# Designing a nanobody against a DUF4258 protein

A surface that mixes oily and charged side chains poses a chemical problem: a binder must cover the nonpolar parts without stranding the charges away from water. The target, a DUF4258 domain-containing protein from Sphingomonadaceae, offers such a site, largely helical, with aromatic rings beside carboxylates.

Target sequence: MIAFDIDDAGIHTRGRSSLTRHARQRMKDRSIPLSIIEALLDFGERMPCGNGTETCFFTKKSWRHFAAYLGLEARYFERYRSVYVVVANDGEVITTCWRH

Starting nanobody: QVQLQESGGGLVQPGGSLRLSCAASGFTFSPYAMGWFRQAPGKEREFVAASRFFPPGTNYADSVKGRFTISTDNAKNTVYLQMNSLNSGDTAVYYCAASYSFRALRFEAGYFDYWGQGTQVTVSS

The predicted pose of the binder on its target:
Amino acid sequence: MIAFDIDDAGIHTRGRSSLTRHARQRMKDRSIPLSIIEALLDFGERMPCGNGTETCFFTKKSWRHFAAYLGLEARYFERYRSVYVVVANDGEVITTCWRH
Amino acid sequence: QVQLQESGGGLVQPGGSLRLSCAASGFTFSPYAMGWFRQAPGKEREFVAASRFFPPGTNYADSVKGRFTISTDNAKNTVYLQMNSLNSGDTAVYYCAASYSFRALRFEAGYFDYWGQGTQVTVSS
């Protein structure tokens, strides 16, 4: 898949991360927009998983910071508040999902 | 690889109209936004018009409101710019641009990562 390698087209997390093939498939299967992955990497809180990866997710505070950036548009993103990503040590996004 | 290809530029008299097209290919996911910027000789690249995919919406630079209309054909991954009532101030190279970033909601060139080669629009009196 040509767009799998987002690095050639300018990394969408502003040069910070790439997505595994697994993560890309999960985004598609779970209807999670790439811009939400970016928001999580930029605003989200991180918690180590104990196996060399981190879970990145919104807290009440981090969501408020993201929402402040969005202004009035924040209401359209509210549904994504429960999304999280798992990130490897090298910064690569391994997977993403809705939490509960 | 992601490619944006503009067409429809040309020479037009003041008061005339042109329609620019931008064909997009190679995107795995829908961009957050696609739109048009322009650059006149000796000036910085400036925002013209953009369309967001979520939330759906359009935005225009004040200098083109009421004269230019952006539209999309999602089936063809194509963005159009209908330019009416053209004047000499509209002379520039017009660039199609796209972004996956939510920061593109600010419509600043630095938040757009994908660019076409540009198409010249010349309005001559």

All structures and binding outcomes here come from computation, and none has been measured. Numbering is sequential along each chain, with no antibody scheme. Each candidate is compared with the working design, the best so far, and every change is to the binder.

## F102N

F102N ranks far worse. In CDR3, F102 lies against target E38, A39, F43, F66 and Y69, and its backbone hydrogen-bonds to E38. With asparagine, the complex cannot be modelled reliably. A small polar amide is probably a poor cover for this aromatic patch.

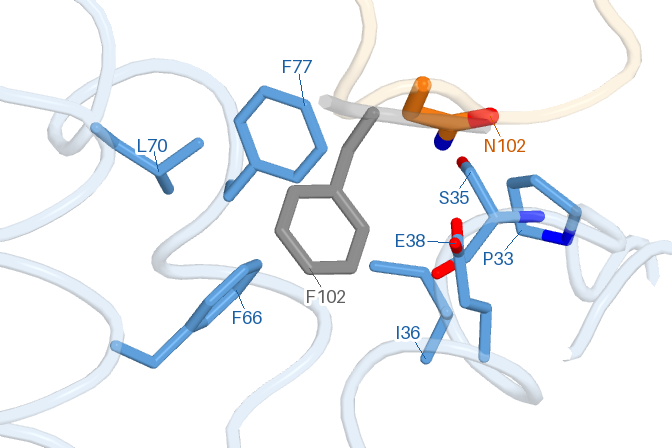
F102N overlaid on the earlier pose near target E38, F66 and L70, with the old side chain gray, the new one orange and target residues blue. Dashes in these pictures mark polar contacts in a single prediction; the text goes by what most predictions agree on, which may be fewer bonds.

## Y111L

Y111L is a predicted loss. This CDR3 tyrosine only grazes target R14 and Y69, yet the leucine version has no dependable placement. Such light contacts do not explain the result.

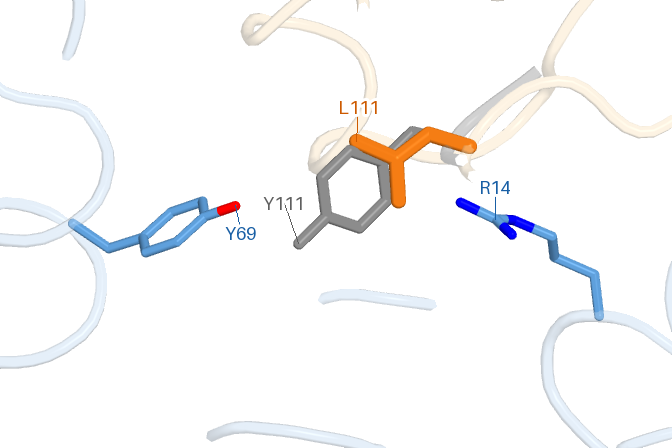
Y111L with target R14 and Y69.

## F29D/R106L

F29D/R106L is computed to be unfavorable. F29 in CDR1 rests on target R24 and M27, while R106 in CDR3 leans on target Y69 and hydrogen-bonds to its backbone. The candidate gives up both a ring and a side-chain donor, and its position becomes uncertain. Either change could be responsible.

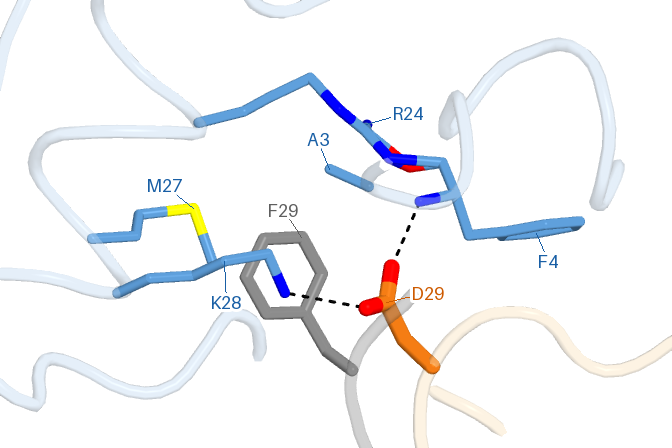
F29D with target R24, M27 and K28.

## R52H

R52H is far inferior by the score. R52 in CDR2 forms a salt bridge with target E73. Histidine is shorter and mostly neutral, so it probably cannot sustain that pairing, and no clear binding arrangement emerges.

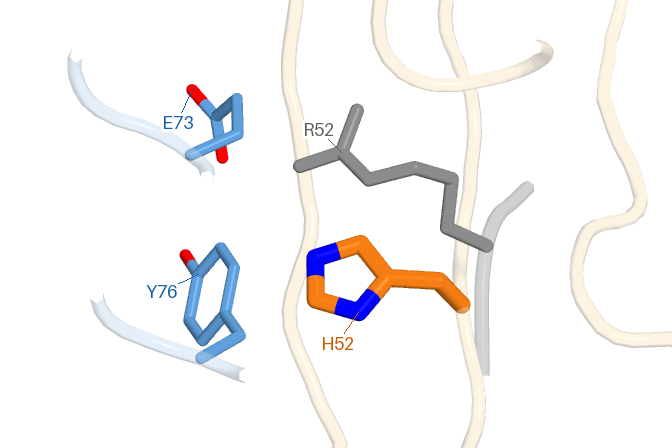
R52H with target E73 and Y76.

## Y32I/Y100T/R106W

Y32I/Y100T/R106W is a large predicted loss. Y32 in CDR1 brushes target S35 and F77, Y100 in CDR3 contacts target H12 and L34, and R106 holds the Y69 backbone. With all three replaced, the docking is unreliable, and their separate costs are unknown.

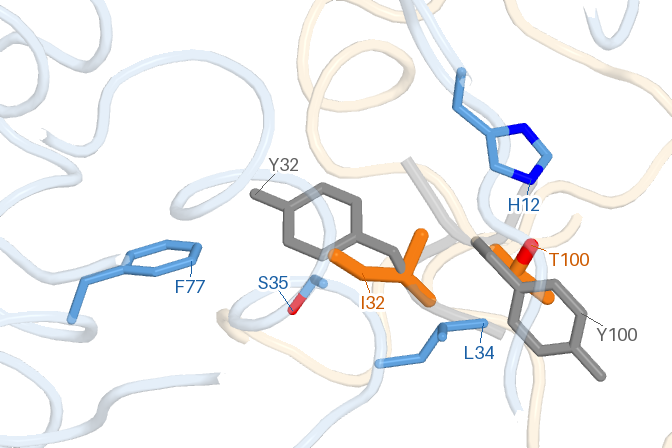
Y100T and Y32I with target H12, L34, S35 and F77.

## D113N

D113N ranks better and enters the working design. In CDR3, a salt bridge to target R14 gives way to a hydrogen bond with the target's I6 backbone. The nanobody shifts, bringing its V2 against target D8 and letting T28 hydrogen-bond to that same residue. The new contacts plausibly outweigh the lost ion pair.

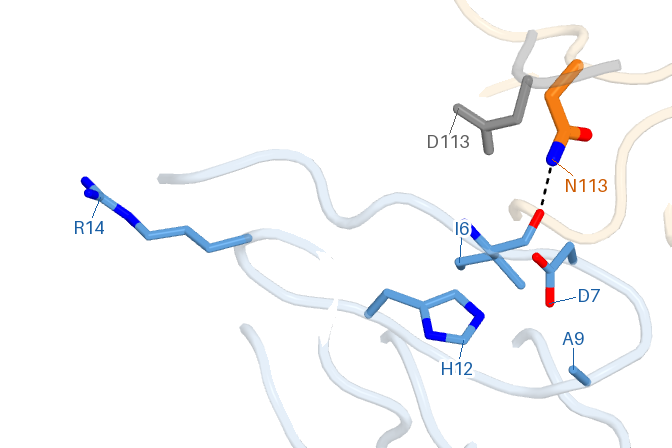
D113N with target I6, D7 and R14.

## F29D/P55V/N113D

F29D/P55V/N113D is expected to hurt. F29, by now against target M27 and L34, becomes an aspartate that hydrogen-bonds to the L34 backbone. V55 in CDR2 keeps proline's contacts with target E73, Y76 and F77. The restored D113 touches R14 instead of bonding to I6, the pose moves, and V2 and T28 lose D8. Undoing the earlier gain may explain part of the decline.

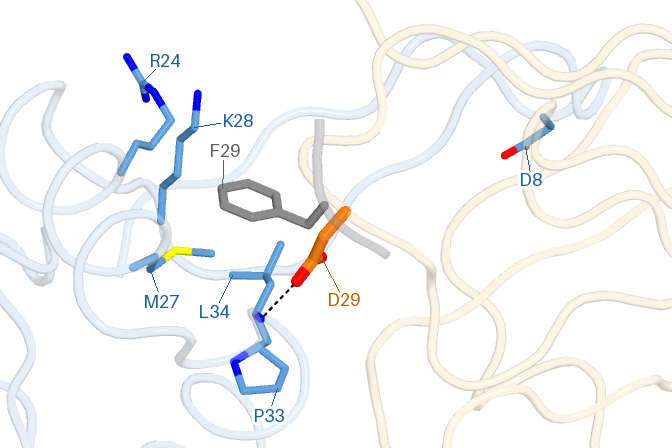
F29D with target M27, K28 and L34.

## F102S

F102S is computed to be strongly unfavorable. Serine cannot fill the ring's place among target F43, F66 and Y69, and no trustworthy complex results. Two small polar replacements now suggest that this patch needs a large ring.

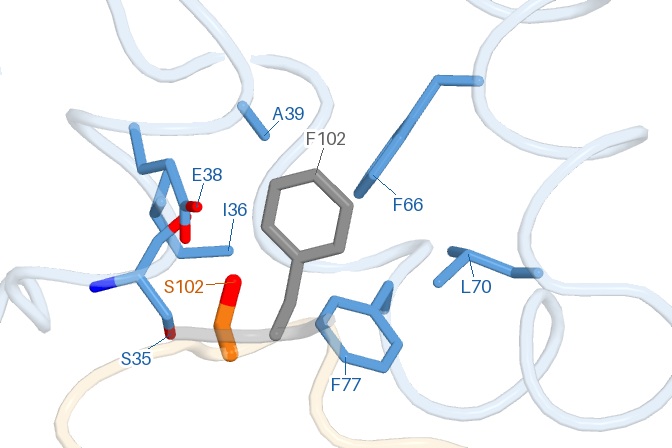
F102S overlaid on the earlier pose near target E38, A39, F66 and F77.

## T28I/N113R

T28I/N113R ranks about level, so the working design stands. I28 in CDR1 still touches target D8 but loses threonine's hydrogen bonds to it. R113 trades the bond to I6 for a salt bridge with target D5 and contact with D7. Gains and losses may simply cancel.

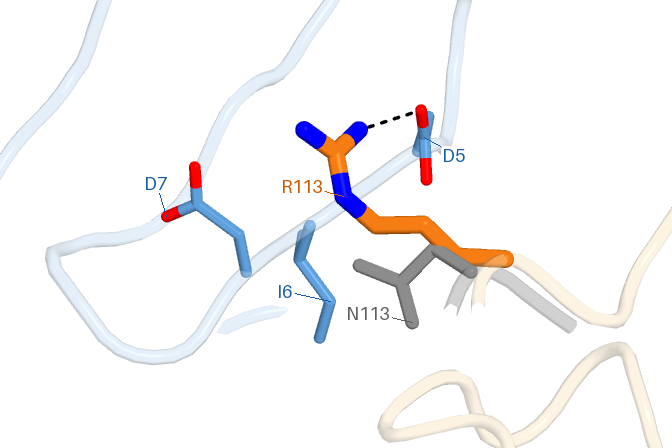
N113R with target D5, I6 and D7.

## F27W/P55I

F27W/P55I is a predicted gain, and both changes carry forward. Position 27 in CDR1 only skims target D8 with either ring. I55 leaves target E73 but stays against Y76 and F77, fitting partners for a branched hydrocarbon. Binder P56 gains contact with Y76, F102 reaches F77, and R103 hydrogen-bonds to Y69. A closer fit to the aromatics is plausible, though neither change is tested alone.

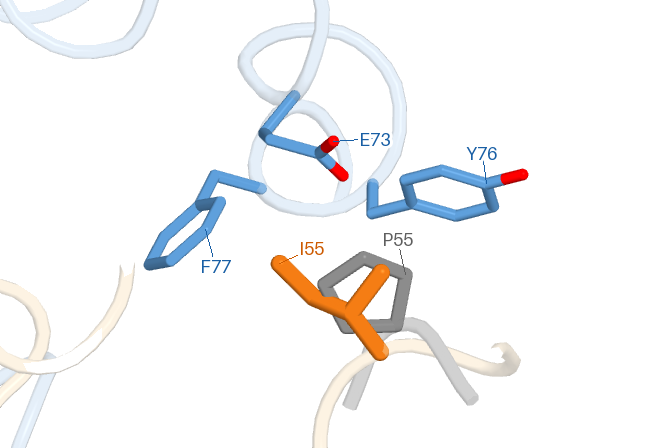
P55I with target E73, Y76 and F77.

## F102Y

F102Y is essentially tied by the score and is not kept. Tyrosine preserves most of the ring's contacts and the backbone bond to target E38, and adds a hydrogen bond to target D42. Meanwhile the backbones of binder T28 and F29 lose their bonds to D8. The patch appears to tolerate the hydroxyl without a net benefit here.

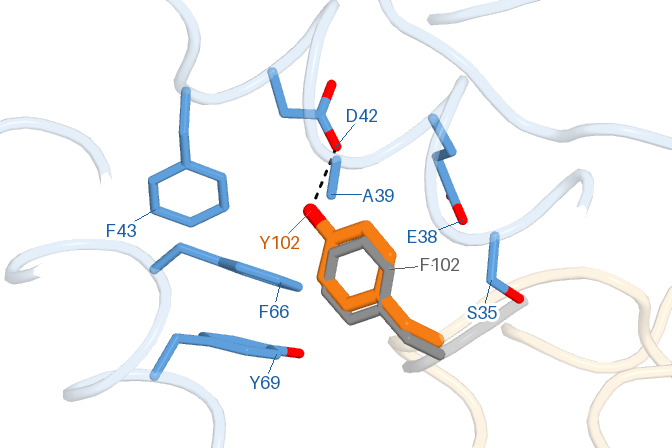
F102Y with target E38, D42, F43, F66 and Y69.

## F112Y

F112Y ranks far worse. This CDR3 phenylalanine has no lasting contact with the target, yet one added hydroxyl leaves the complex poorly defined. Contacts offer no explanation, though the ring may support the loop from within.

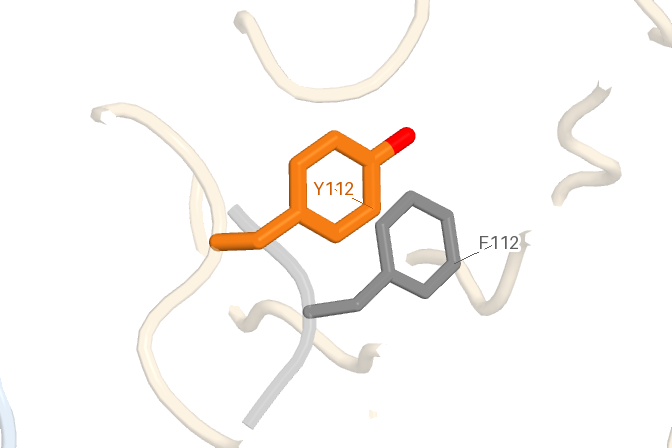
F112Y, with no target residue close enough to draw.

## G26D/Y100E/F102Y

G26D/Y100E/F102Y is superior by the score and becomes the working design. In CDR1, G26 had grazed target D8, while D26 has no persistent partner. Y100 had contacted target I6, D7, D8 and L34; E100 keeps L34, meets R16 and bonds through its backbone to S35. Y102 again bonds to D42, and its backbone also bonds to S35.

The nanobody repositions: T28 and F29 release D8, the F29 backbone bonds to target K28, and S30 bonds to the L34 backbone. Glutamate may suit the positive R16, although no salt bridge is modelled. Since F102Y alone is neutral, the gain seems to need at least one of the other changes.

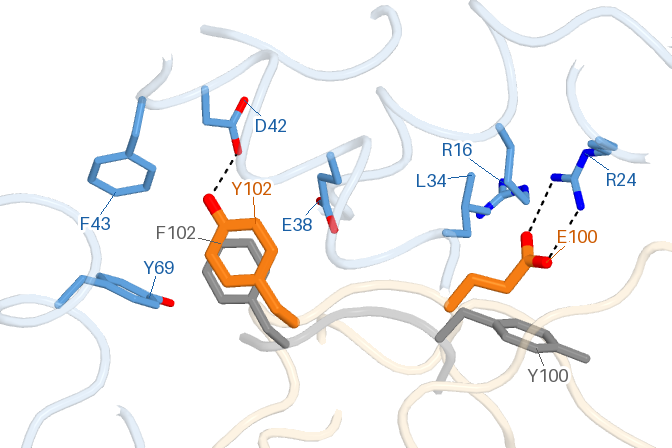
F102Y and Y100E with target R16, L34, E38, D42 and Y69.

## Y114L

Y114L is inferior by the score. The CDR3 tyrosine just reaches target R16, and leucine makes no stable contact. The pose slips, taking F29 off K28 and S30 off L34, so this peripheral ring may help orient the nanobody.

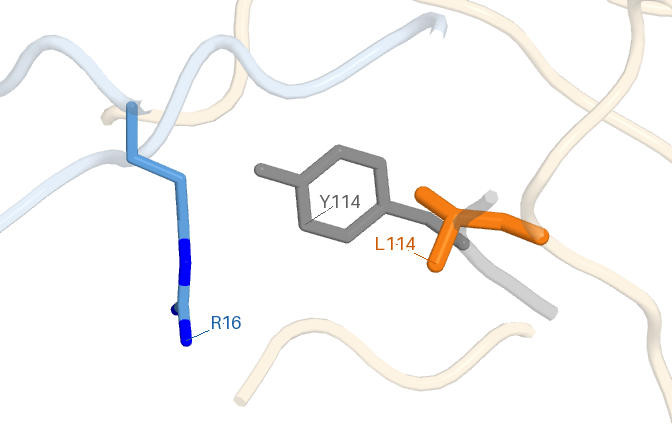
Y114L with target R16.

## W27R/R103Y

W27R/R103Y ranks worse. W27 sits against target Q25, whereas arginine only brushes Q25 and K28. In CDR3, Y103 reaches target I2 and F4 but reduces the salt bridge with D42 to a hydrogen bond. E100 also loses R16. Removing a positive charge beside the acidic helix is a plausible cost, but the changes are not separated.

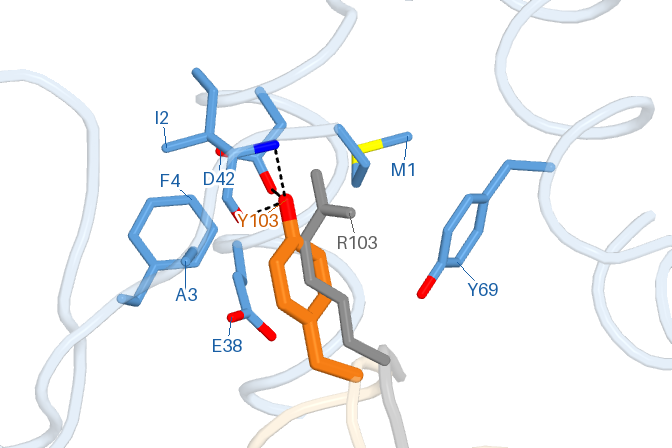
R103Y with target I2, F4, E38 and D42.

## T28W/E100W

T28W/E100W is a predicted loss. W28 settles against target R24, which threonine only grazed. W100 keeps L34 and the backbone bond to S35 but loses R16. As the nanobody shifts, F29 gains M27, but its bond to K28 and the S30 contacts with L34 disappear. The added bulk apparently does not repay these losses.

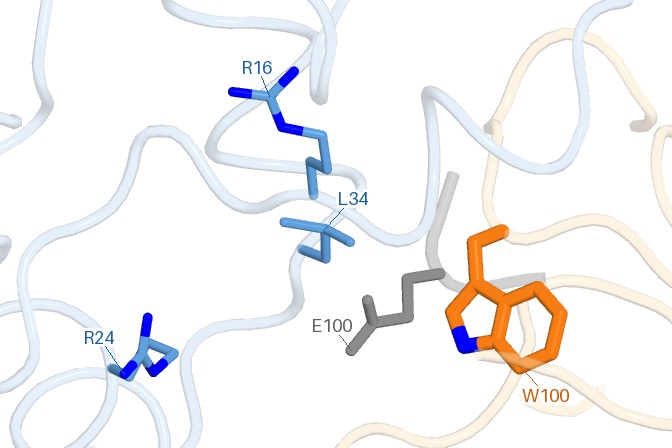
E100W with target R16, R24 and L34.

## What the predictions favor

The best design carries G26D/F27W/P55I/Y100E/F102Y/D113N. It ranks far better than the start, and its interface is modelled with confidence.

Final nanobody: QVQLQESGGGLVQPGGSLRLSCAASDWTFSPYAMGWFRQAPGKEREFVAASRFFIPGTNYADSVKGRFTISTDNAKNTVYLQMNSLNSGDTAVYYCAASESYRALRFEAGYFNYWGQGTQVTVSS

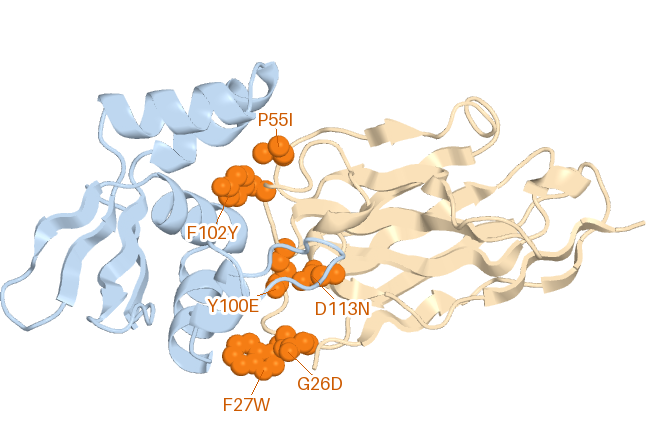
The whole final complex, target pale blue and binder pale orange, with side chains that differ from the start as orange spheres.

The predictions favor an aromatic ring, phenylalanine or tyrosine, at binder position 102, against target A39, F43, F66 and Y69. Around it, binder residues answer the target's acids: R52 pairs with E73, R103 with D42, and S101 hydrogen-bonds to E38. Nonpolar F54, I55 and P56 cover the target's Y76, F77 and Y80, while L105 meets L70.

At the edge, the favored combination places binder E100 near target R16 and lets F29 and S30 hydrogen-bond to K28 and L34, although these contacts arise from grouped changes. Asparagine is preferred to aspartate at 113 in the one direct comparison.

The predictions argue against small polar residues at 102, histidine at 52, leucine at 111 or 114, and tyrosine at 112. The rings at those last three positions hardly meet the target, yet each is best left as it is.